How does a small helical protein grip a surface that mixes negative charge with greasy side chains? This site on the target, Tail component protein, has loops rich in aspartate and glutamate beside strands bearing aliphatic residues and tyrosines. Covering nonpolar surface is generally favorable, but taking water away from a carboxylate is costly unless it finds another partner.

The target sequence is: MALQYCVSENELVSFQYGEINSRDFGIVITDINELASPERRFERIEIPGRNGSLILDEGCYSNFNLEIECYIDVDGKDINILASEIKMWLQTDFSYKNLIISTDPNYYREAVCINKLDLEEIIKDLGYFKITFECKPLKKELVNNLITINESDSKLINTGMASYPLIKVFGNGDITLEINNEVIELTEVQGHIYIDCELMNAYKIDIHTNDVVNENSRMFGEFPTFKHGENIITYSGDVEKIEIEPRWVVL

The starting binder, a 69-residue minibinder that meets the target with two helices, is: GEDEIAEAFERFLERLMRIFRRFFERLAENGGDDPEEAERLLKLFEKQVAFEFKRFRRQLRRILREARQ

Computed backbone of the complex, before any changes:
């Protein structure tokens, strides 16, 4: 990791991209502009004999651009070296990495830097430059707080978009789990079973080896999601408790 | 207190000096022969200085608020 080249003030906006924070390069952010908000995709359908149209919600949003205006301010460091290091940090590969803005520190977006950074222009412009990130539309929580359910007919409120939780059922034998009227049958559970709704995989962790043991043959039904609003969780069978990482996401 | 204000002011001056140095270096390399480039550099310089004054003012207000607690 890079050494801190400039001491940044706590009240200044910063961002983290991948594993590196903008403060590590003496970047001073002057403005952050969202050039396009995430757009909800939908279709309009005309119905013969009816005024107006129906809107079909496609349930997805498009990527958008985030523009960061900044300049480099370093104490005792060569601006040519710093600008080159910044270019390497932001543009070495074109994969999405986690972007965290300091004004919204509990969330990250997957982002990629899409504009060219010209070292010579940065130097000519007194260290000013712009960074344009193409961002996926949903923000993900950095920390998934574990939710423990000890009673059937529990309610979870999702204030965000549809999410794909990780569910750990502690129990034995045949277990029925129902989330929002989606029924999951679990057969011959032995102590616990994980249901990863994002990866669509059921598994167990061997307590002696810490190996992942495939348990898909014990699960019947569809992998559930947590919809916006109320999510009702009911279960039956020999269940001690259920632990959930909800994986909340927001726009 | 007074020590915190003095430190904040000293750091503000150091940042201004770096901004001034970079501006004059760029001006010496190109701006003397090109009036349009000189004006462009001046506008960028003025923008940096204005931002650093706002930064210092915010920091000073925070220090004074905390001293009253």
């Amino acid at each position: 990791m890079a050494l801190q080249y400039c001491v940044s003030e706590n009240e200044l906006v910063s961002f983290q991209y991948g594993e590196i924070n903008s403060r590590d390069f003496g970047i001073v952010i002057t403005d952050i502009n969202e050039l396009a908000s995430p757009e909800r995709r939908f279709e309009r359908i005309e119905i013969p004999g009816r005024n107006g149209s129906l809107i079909l919600d496609e349930g997805c949003y498009s990527n958008f651009n985030l523009e960061i205006e900044c300049y480099i301010d370093v104490d005792g460091k060569d601006i040519n070296i710093l600008a080159s290091e910044i270019k390497m940090w932001l543009q070495t590969d074109f994969s999405y990495k986690n972007l965290i803005i300091s004004t919204d520190p509990n969330y990250y977006r997957e982002a990629v830097c899409i504009n060219k950074l010209d070292l010579e222009e940065i130097i000519k412009d007194l260290g000013y430059f712009k960074i344009t990130f193409e961002c996926k539309p949903l923000k993900k929580e950095l920390v998934n707080n574990l939710i423990t359910i000890n009673e059937s007919d529990s309610k979870l409120i999702n204030t965000g978009m549809a999410s794909y939780p990780l569910i750990k059922v502690f129990g034995n034998g045949d277990i029925t789990l129902e989330i929002n009227n989606e029924v999951i049958e679990l057969t011959e559970v032995q102590g616990h079973i994980y249901i990863d709704c994002e990866l669509m995989n059921a598994y167990k962790i061997d307590i002696h080896t810490n190996d992942v043991v495939n348990e898909n043959s014990r699960m019947f039904g569809e992998f559930p999601t947590f919809k916006h609003g109320e999510n009702i969780i009911t279960y039956s069978g020999d269940v001690e408790k259920i632990e959930i990482e909800p994986r909340w996401v927001v726009l | 207190g007074e020590d915190e204000i003095a430190e904040a002011f000293e750091r503000f001056l150091e940042r201004l000096m770096r901004i001034f140095r970079r501006f004059f270096e760029r001006l010496a390399e190109n701006g003397g022969d090109d009036p349009e480039e000189a004006e462009r550099l001046l506008k960028l310089f003025e923008k940096q200085v204005a931002f650093e004054f706002k930064r210092f003012r915010r920091q000073l207000r925070r220090i004074l608020r905390e001293a009253r607690q």

All structures and binding effects here are inferred by computation, not observed in experiments. Each design is made from the best one so far, called the template, and compared with it. Mutations are always in the binder, and target residues are marked as such.

Compare R11F/R15S/E52F with the starting template: which is predicted to bind more tightly?

Result: The template. Its R15, on helix 1, forms a salt bridge with target E9 and lies against target D73, while E52, on helix 2, hydrogen-bonds to target Y71. R11 has no steady contact. The variant cannot be placed reliably, so lost polar contacts are only a plausible cause.

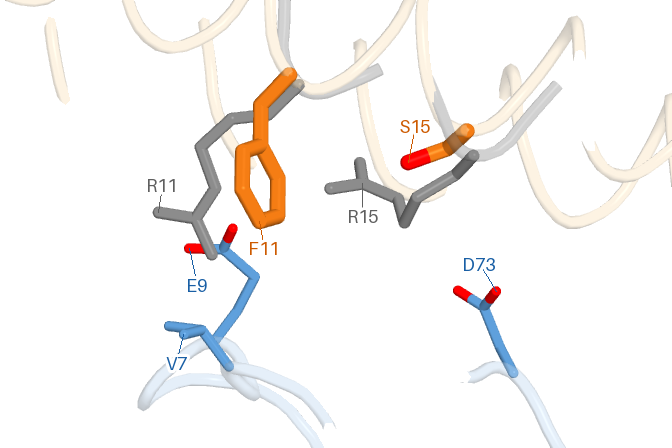
R11F and R15S laid onto the template's pose near target V7, E9 and D73, with old side chains gray, new ones orange and target residues blue. These views use one predicted model apiece and draw its polar contacts as dashes; the text counts only contacts that most of the models share.

Would F9Y/I19A hurt how this binder sticks to the target?

Result: No, essentially no effect is predicted, and the template stays. Neither helix 1 position holds a steady contact before or after. Elsewhere, R18 loses contacts with target V74 and D75, perhaps offset by R40 reaching the backbone of target K124 and L44 meeting target L126.

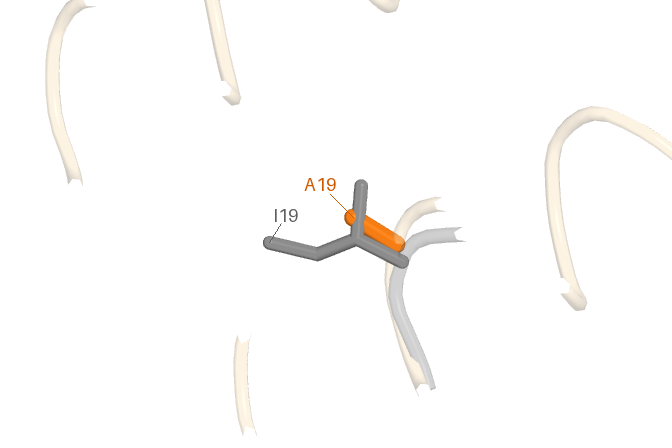
I19A, with no target residue close enough to draw.

If you try R11Y/R18L, what outcome for binding do you anticipate?

Result: A large predicted decline, with no reliable pose. In the template, R18 on helix 1 pairs with target D73 and D75 and hydrogen-bonds to the backbone of target V74. A leucine side chain can do none of this, a likely explanation, although R11Y may contribute.

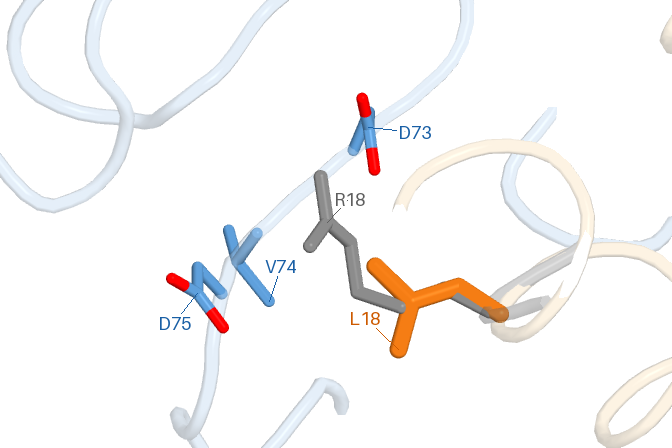
R18L laid onto the template's pose beside target D73, V74 and D75.

Is R18H/L44V predicted to be an improvement on the template?

Result: No, a large step backward, and its placement is uncertain. Histidine is shorter than arginine and mostly neutral, so it probably cannot bridge the target's aspartates. On helix 2, valine may also fall short of target D125 and Y128, which L44 touches.

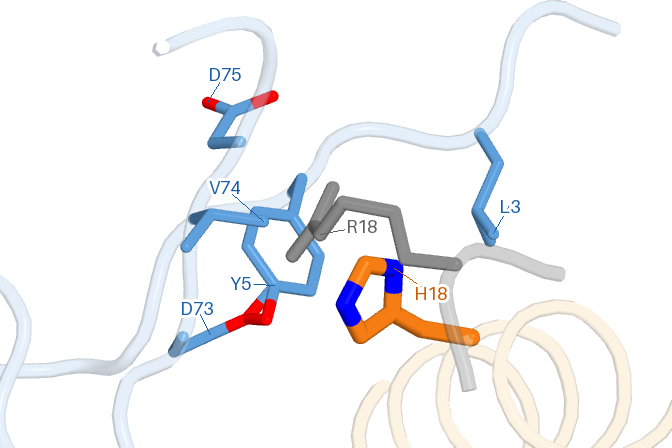
R18H with target L3, Y5, D73, V74 and D75.

Might R22E/R58Y/Q59R be expected to bind more poorly?

Result: Yes, much poorer binding is expected. The template's R22 hydrogen-bonds to the backbone of target I72, Q59 bonds to target E9, and R58 only grazes target E11. Glutamate at 22 removes a donor and brings negative charge toward an acidic site, but without a dependable pose the blame cannot be assigned.

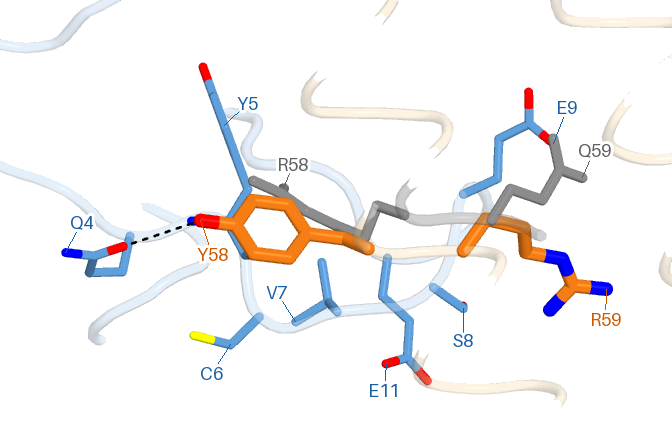
R58Y and Q59R near target residues including S8, E9 and E11.

Assume L44I/R55F is introduced. Is binding predicted to drop?

Result: No, it is predicted to rise greatly, and this design becomes the template. Both mutations lie on helix 2. I44 keeps leucine's contacts with target D125 and Y128 and adds target L126. Where R55 rests only on target L12, F55 also lies against target E9 and E11. Nearby, I19 meets target Y71 and K47 bonds to target Y128, although Q48 loses that tyrosine. Broader nonpolar packing probably explains the gain, which belongs to the pair.

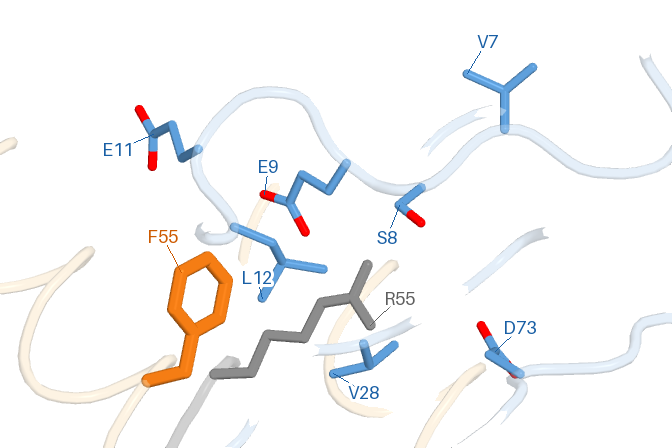
R55F among target residues including E9, E11, L12 and V28.

Compare L41D/I44N/F45Y with the new template: which should bind more tightly?

Result: The template, by a wide predicted margin. Its L41 and I44 both press against target L126, and F45 brushes it. No trustworthy pose emerges for the variant, but polar groups would be poor company for that leucine.

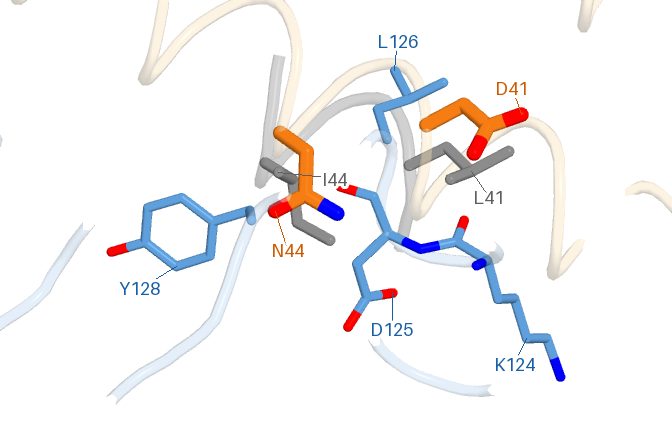
I44N and L41D with target K124, D125, L126 and Y128.

Would F51Q/E52A hurt binding to the target?

Result: Yes, it is predicted to hurt badly, leaving the binder's position unresolved. F51, on helix 2, covers target L12, V28, I29 and T30, and E52 hydrogen-bonds to target Y71. Glutamine lacks the broad nonpolar face and alanine cannot make that bond, so either loss could matter.

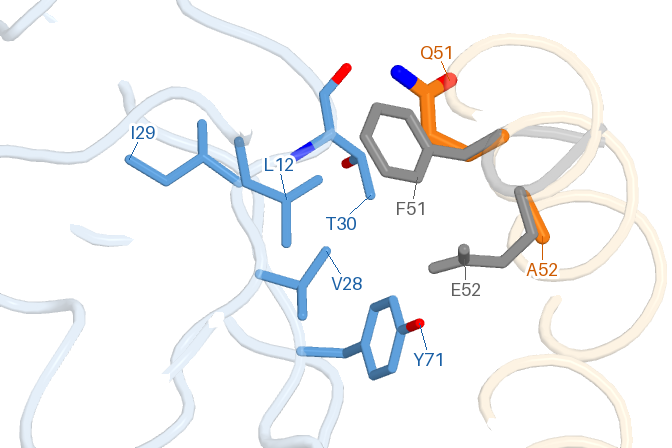
F51Q and E52A laid onto the template's pose at target L12, V28, I29, T30 and Y71.

If you try R18I/R26E/K47R, what do you anticipate?

Result: A steep predicted decline, with no settled pose. Isoleucine cannot keep the salt bridges from R18 to target D73 and D75. R26E reverses a charge beside target K124 and L126, and K47R reshapes the partner of target E69 and Y128. Losing positive charge against an acidic surface is a reasonable suspect.

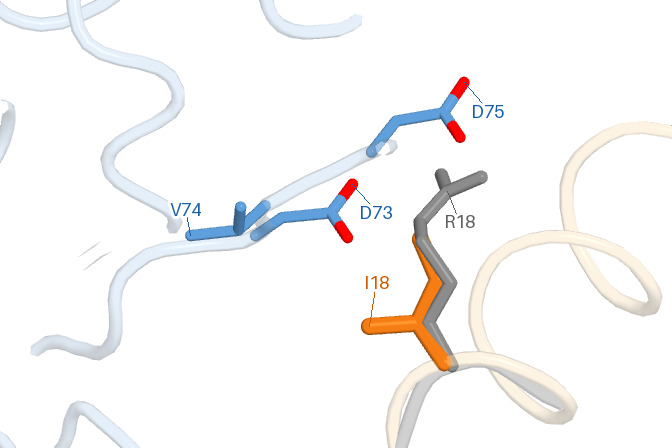
R18I laid onto the template's pose next to target D73, V74 and D75.

Is R18H/R62Y predicted to improve on the template?

Result: No, it is predicted to be far worse, and the binder sits differently. H18 lies against target V7 and L12, away from arginine's aspartate partners. Near the end of helix 2, Y62 has no steady contact, whereas R62 pairs with target E11. Losing these salt bridges may let the binder shift.

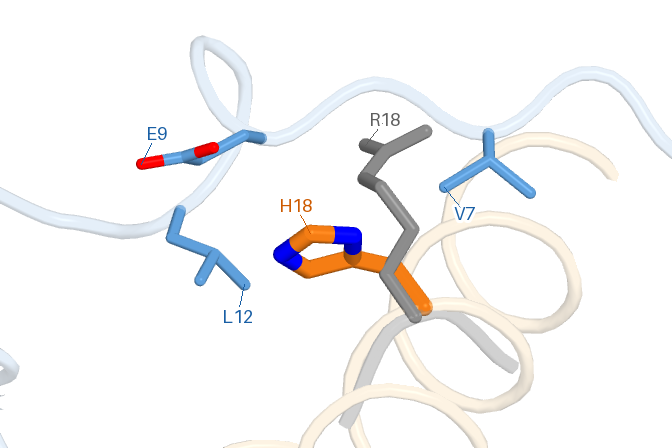
R18H near target V7, E9 and L12, with the old binder laid onto the new pose.

Might R11H/R18K/R40N be expected to bind more poorly?

Result: Yes, far weaker binding is expected, again in a different pose. K18 pairs with target E11 and bonds to the backbone of target N10, leaving the aspartates. N40 touches target L126 in place of arginine's salt bridge to target D125, while H11 stays by target E9 and adds a hydrogen bond. Positive charge alone may be insufficient at 18, though the other mutations cloud that inference.

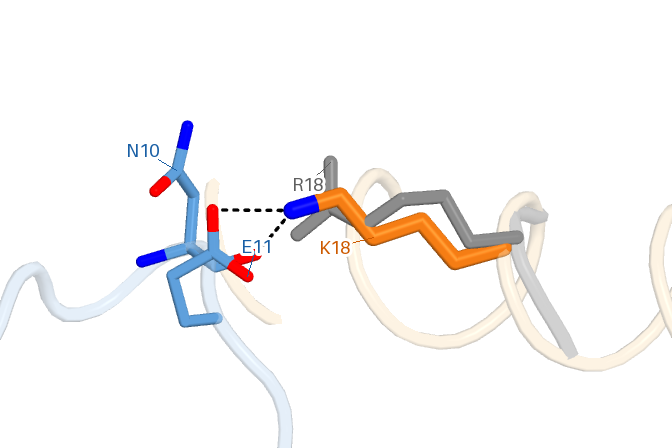
R18K near target N10 and E11, with the old binder laid onto the new pose.

Assume I19Y/Q48M is introduced. Is binding predicted to drop?

Result: Yes, it is predicted to drop. Y19 keeps isoleucine's contact with target Y71 and adds a hydrogen bond to target D73. M48 touches target Y71 and L126 but lacks glutamine's bond to the latter's backbone. Meanwhile K47 loses its links to target E69 and Y128, which may outweigh the additions.

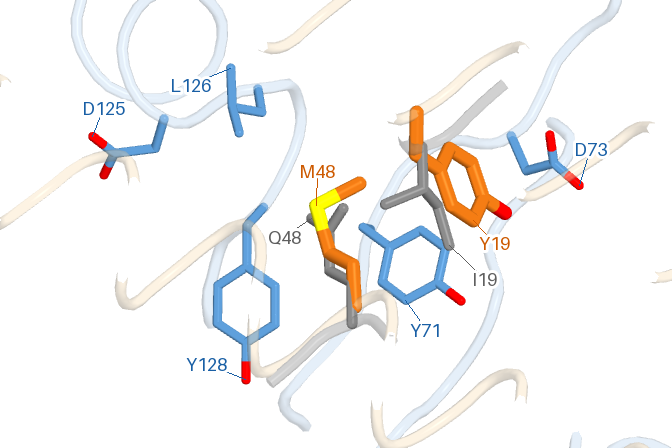
Q48M and I19Y with target Y71, D73, D125, L126 and Y128.

Compare E4Y/E52D/F55Y with the template: which is modelled to bind more tightly?

Result: The template, by far. The shorter D52 loses glutamate's hydrogen bond to target Y71. Y55 keeps target L12 and bonds to the backbone of target S8, but gives up packing against target E9 and E11, and F51 slips off target I29. Y4 removes a like charge near target E11 and reaches target L3, Y5 and C6, apparently too little to repay the central losses.

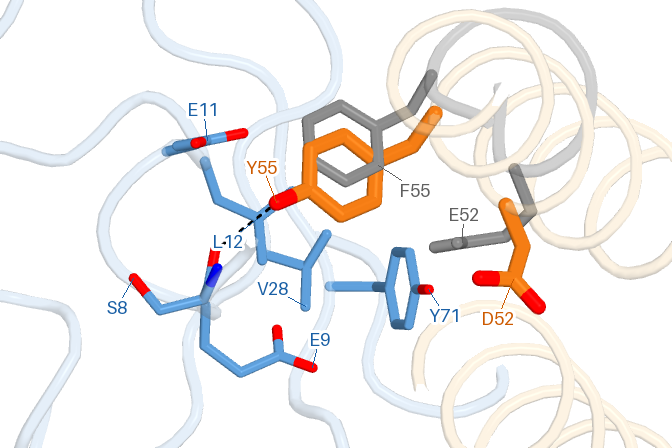
F55Y and E52D with target S8, E9, E11, L12, V28 and Y71.

Would F23P/K54V/R62V hurt how the binder sticks?

Result: Yes, severe harm is predicted. V62 trades the salt bridge with target E11 for contact with target E9 and N10, and V54 loses only a glancing touch on target T30. P23 still meets target L126, but proline may distort helix 1, consistent with R15 losing its salt bridge to target E9 and I19 leaving target Y71.

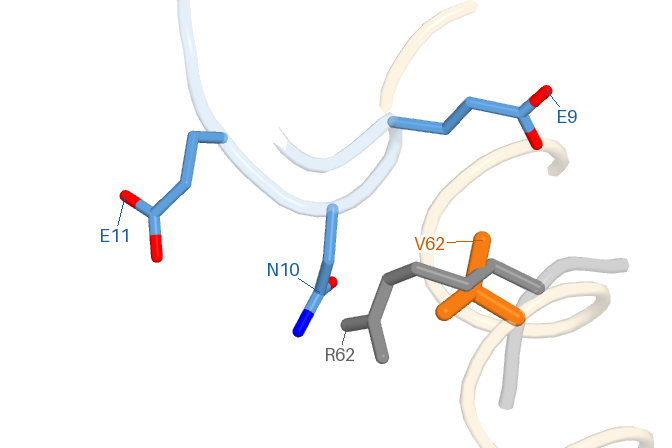
R62V beside target E9, N10 and E11.

If you try R26Q/F55R/Q59E, what happens to binding?

Result: A large decline is predicted. Back as arginine, residue 55 touches only target L12. E59 loses glutamine's hydrogen bonds to target E9 and E11, which probably repel it, and R62 loses its salt bridge too. Q26 keeps target L126 but no longer reaches target K124.

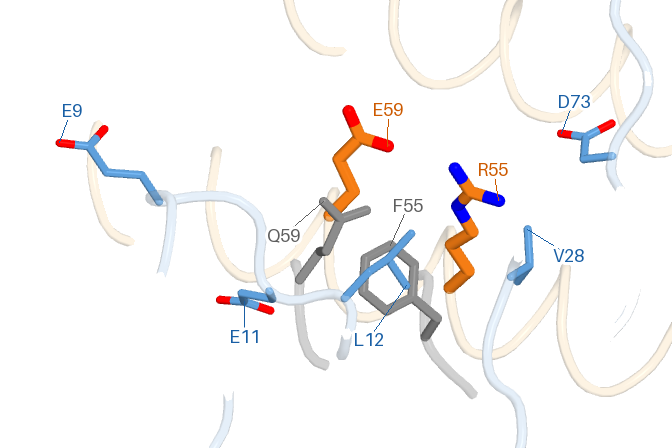
F55R and Q59E with target E9, E11, L12, V28 and D73.

Is Q48L/R58Q/R62Y predicted to be an improvement on the template?

Result: Yes, better binding is predicted, and this design becomes the template. L48 stays against target Y71 without glutamine's bond to the backbone of target L126. Q58 bonds to the backbone of target E9, where R58 has no steady contact. Y62 exchanges the salt bridge to target E11 for packing along target S8, E9 and N10, and Q59 turns to bond with target N10. Neutral side chains seem to fit this loop well, though no mutation is isolated. Since R62Y also occurs in the much weaker R18H/R62Y, suspicion there falls more on R18H.

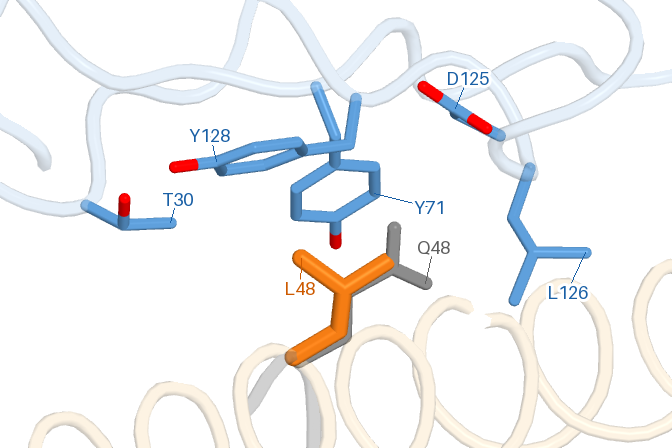
Q48L with target T30, Y71, D125, L126 and Y128.

Might R18N/F23W/Q59D be expected to bind more poorly than this template?

Result: Yes, a much weaker interaction is expected. N18 offers target D73 a hydrogen bond in place of a salt bridge. D59 scarcely reaches target N10, glutamine's bonding partner, and Q58 and Y62 both lose target E9. W23 touches target L126 just as phenylalanine does, so the polar losses look the likelier cause.

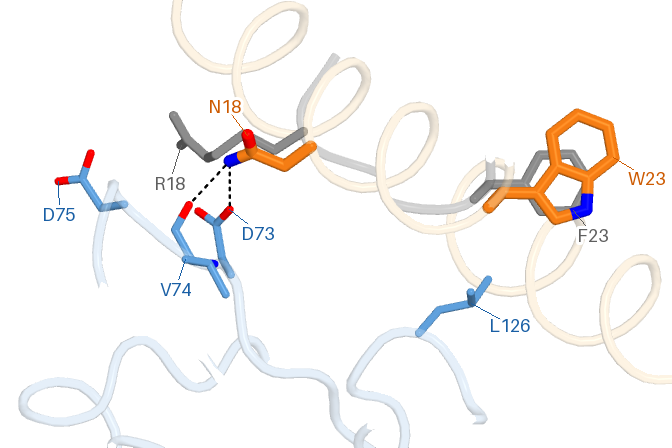
R18N and F23W with target D73, V74, D75 and L126.

Assume R15Y/R26G/K47R is introduced. Is binding predicted to drop?

Result: Yes, it is predicted to drop sharply. Y15 rests on target D73 as R15 does. G26 loses arginine's bond to the backbone of target K124 and nearly all its packing, and glycine may loosen the helix. R47 keeps the salt bridge to target E69 but loses the hydrogen bond to target Y128.

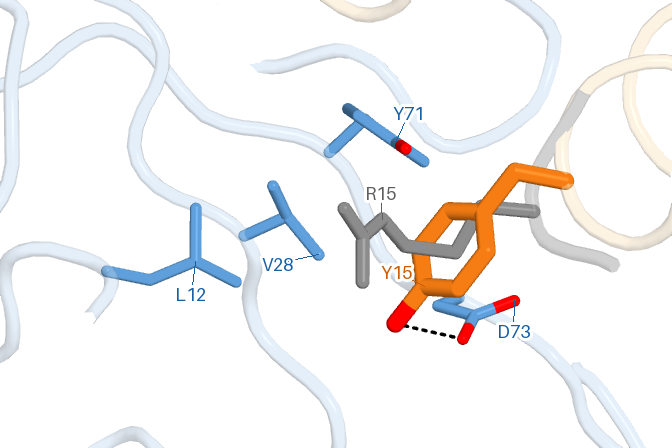
R15Y with target L12, V28, Y71 and D73.

The best design overall carries L44I/Q48L/R55F/R58Q/R62Y and is predicted to bind far better than the start, with a confidently modelled interface. Its sequence is: GEDEIAEAFERFLERLMRIFRRFFERLAENGGDDPEEAERLLKIFEKLVAFEFKFFRQQLRYILREARQ

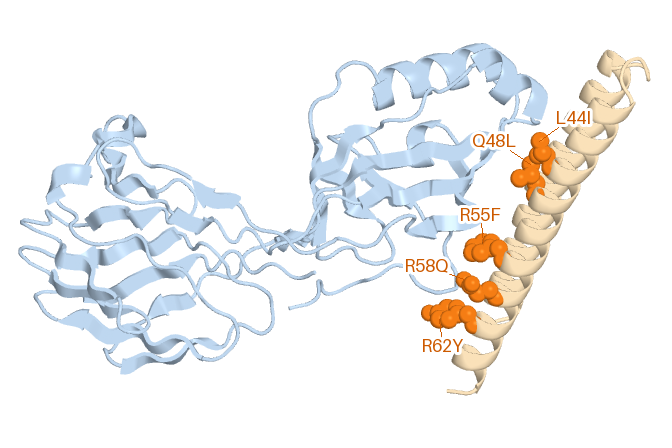
The whole final complex, with the target pale blue, the binder pale orange and side chains that differ from the start as orange spheres.

For this target, the predictions favor a nonpolar stripe along the binder's helix 2: L41 and I44 at target L126, L48 at target Y71, F51 over target V28, I29 and T30, and F55 at target L12. Farther along, they favor neutral amides at 58 and 59 to hydrogen-bond with the target loop around E9 and N10, with tyrosine at 62 lying along it.

Around that stripe, they favor long charged side chains with specific partners: R18 with target D73, R26 with the backbone of target K124, R40 with target D125, K47 with target E69 and Y128, and E52 with target Y71. Every design that replaces R18, even with lysine, is predicted to bind far worse.

The predictions argue against acids at 22, 26 or 59, polar replacements at 41, 44, 51 or 55, a shorter side chain at 52, and proline or glycine within helix 1. Because the mutations always come in groups, each of these preferences remains an inference.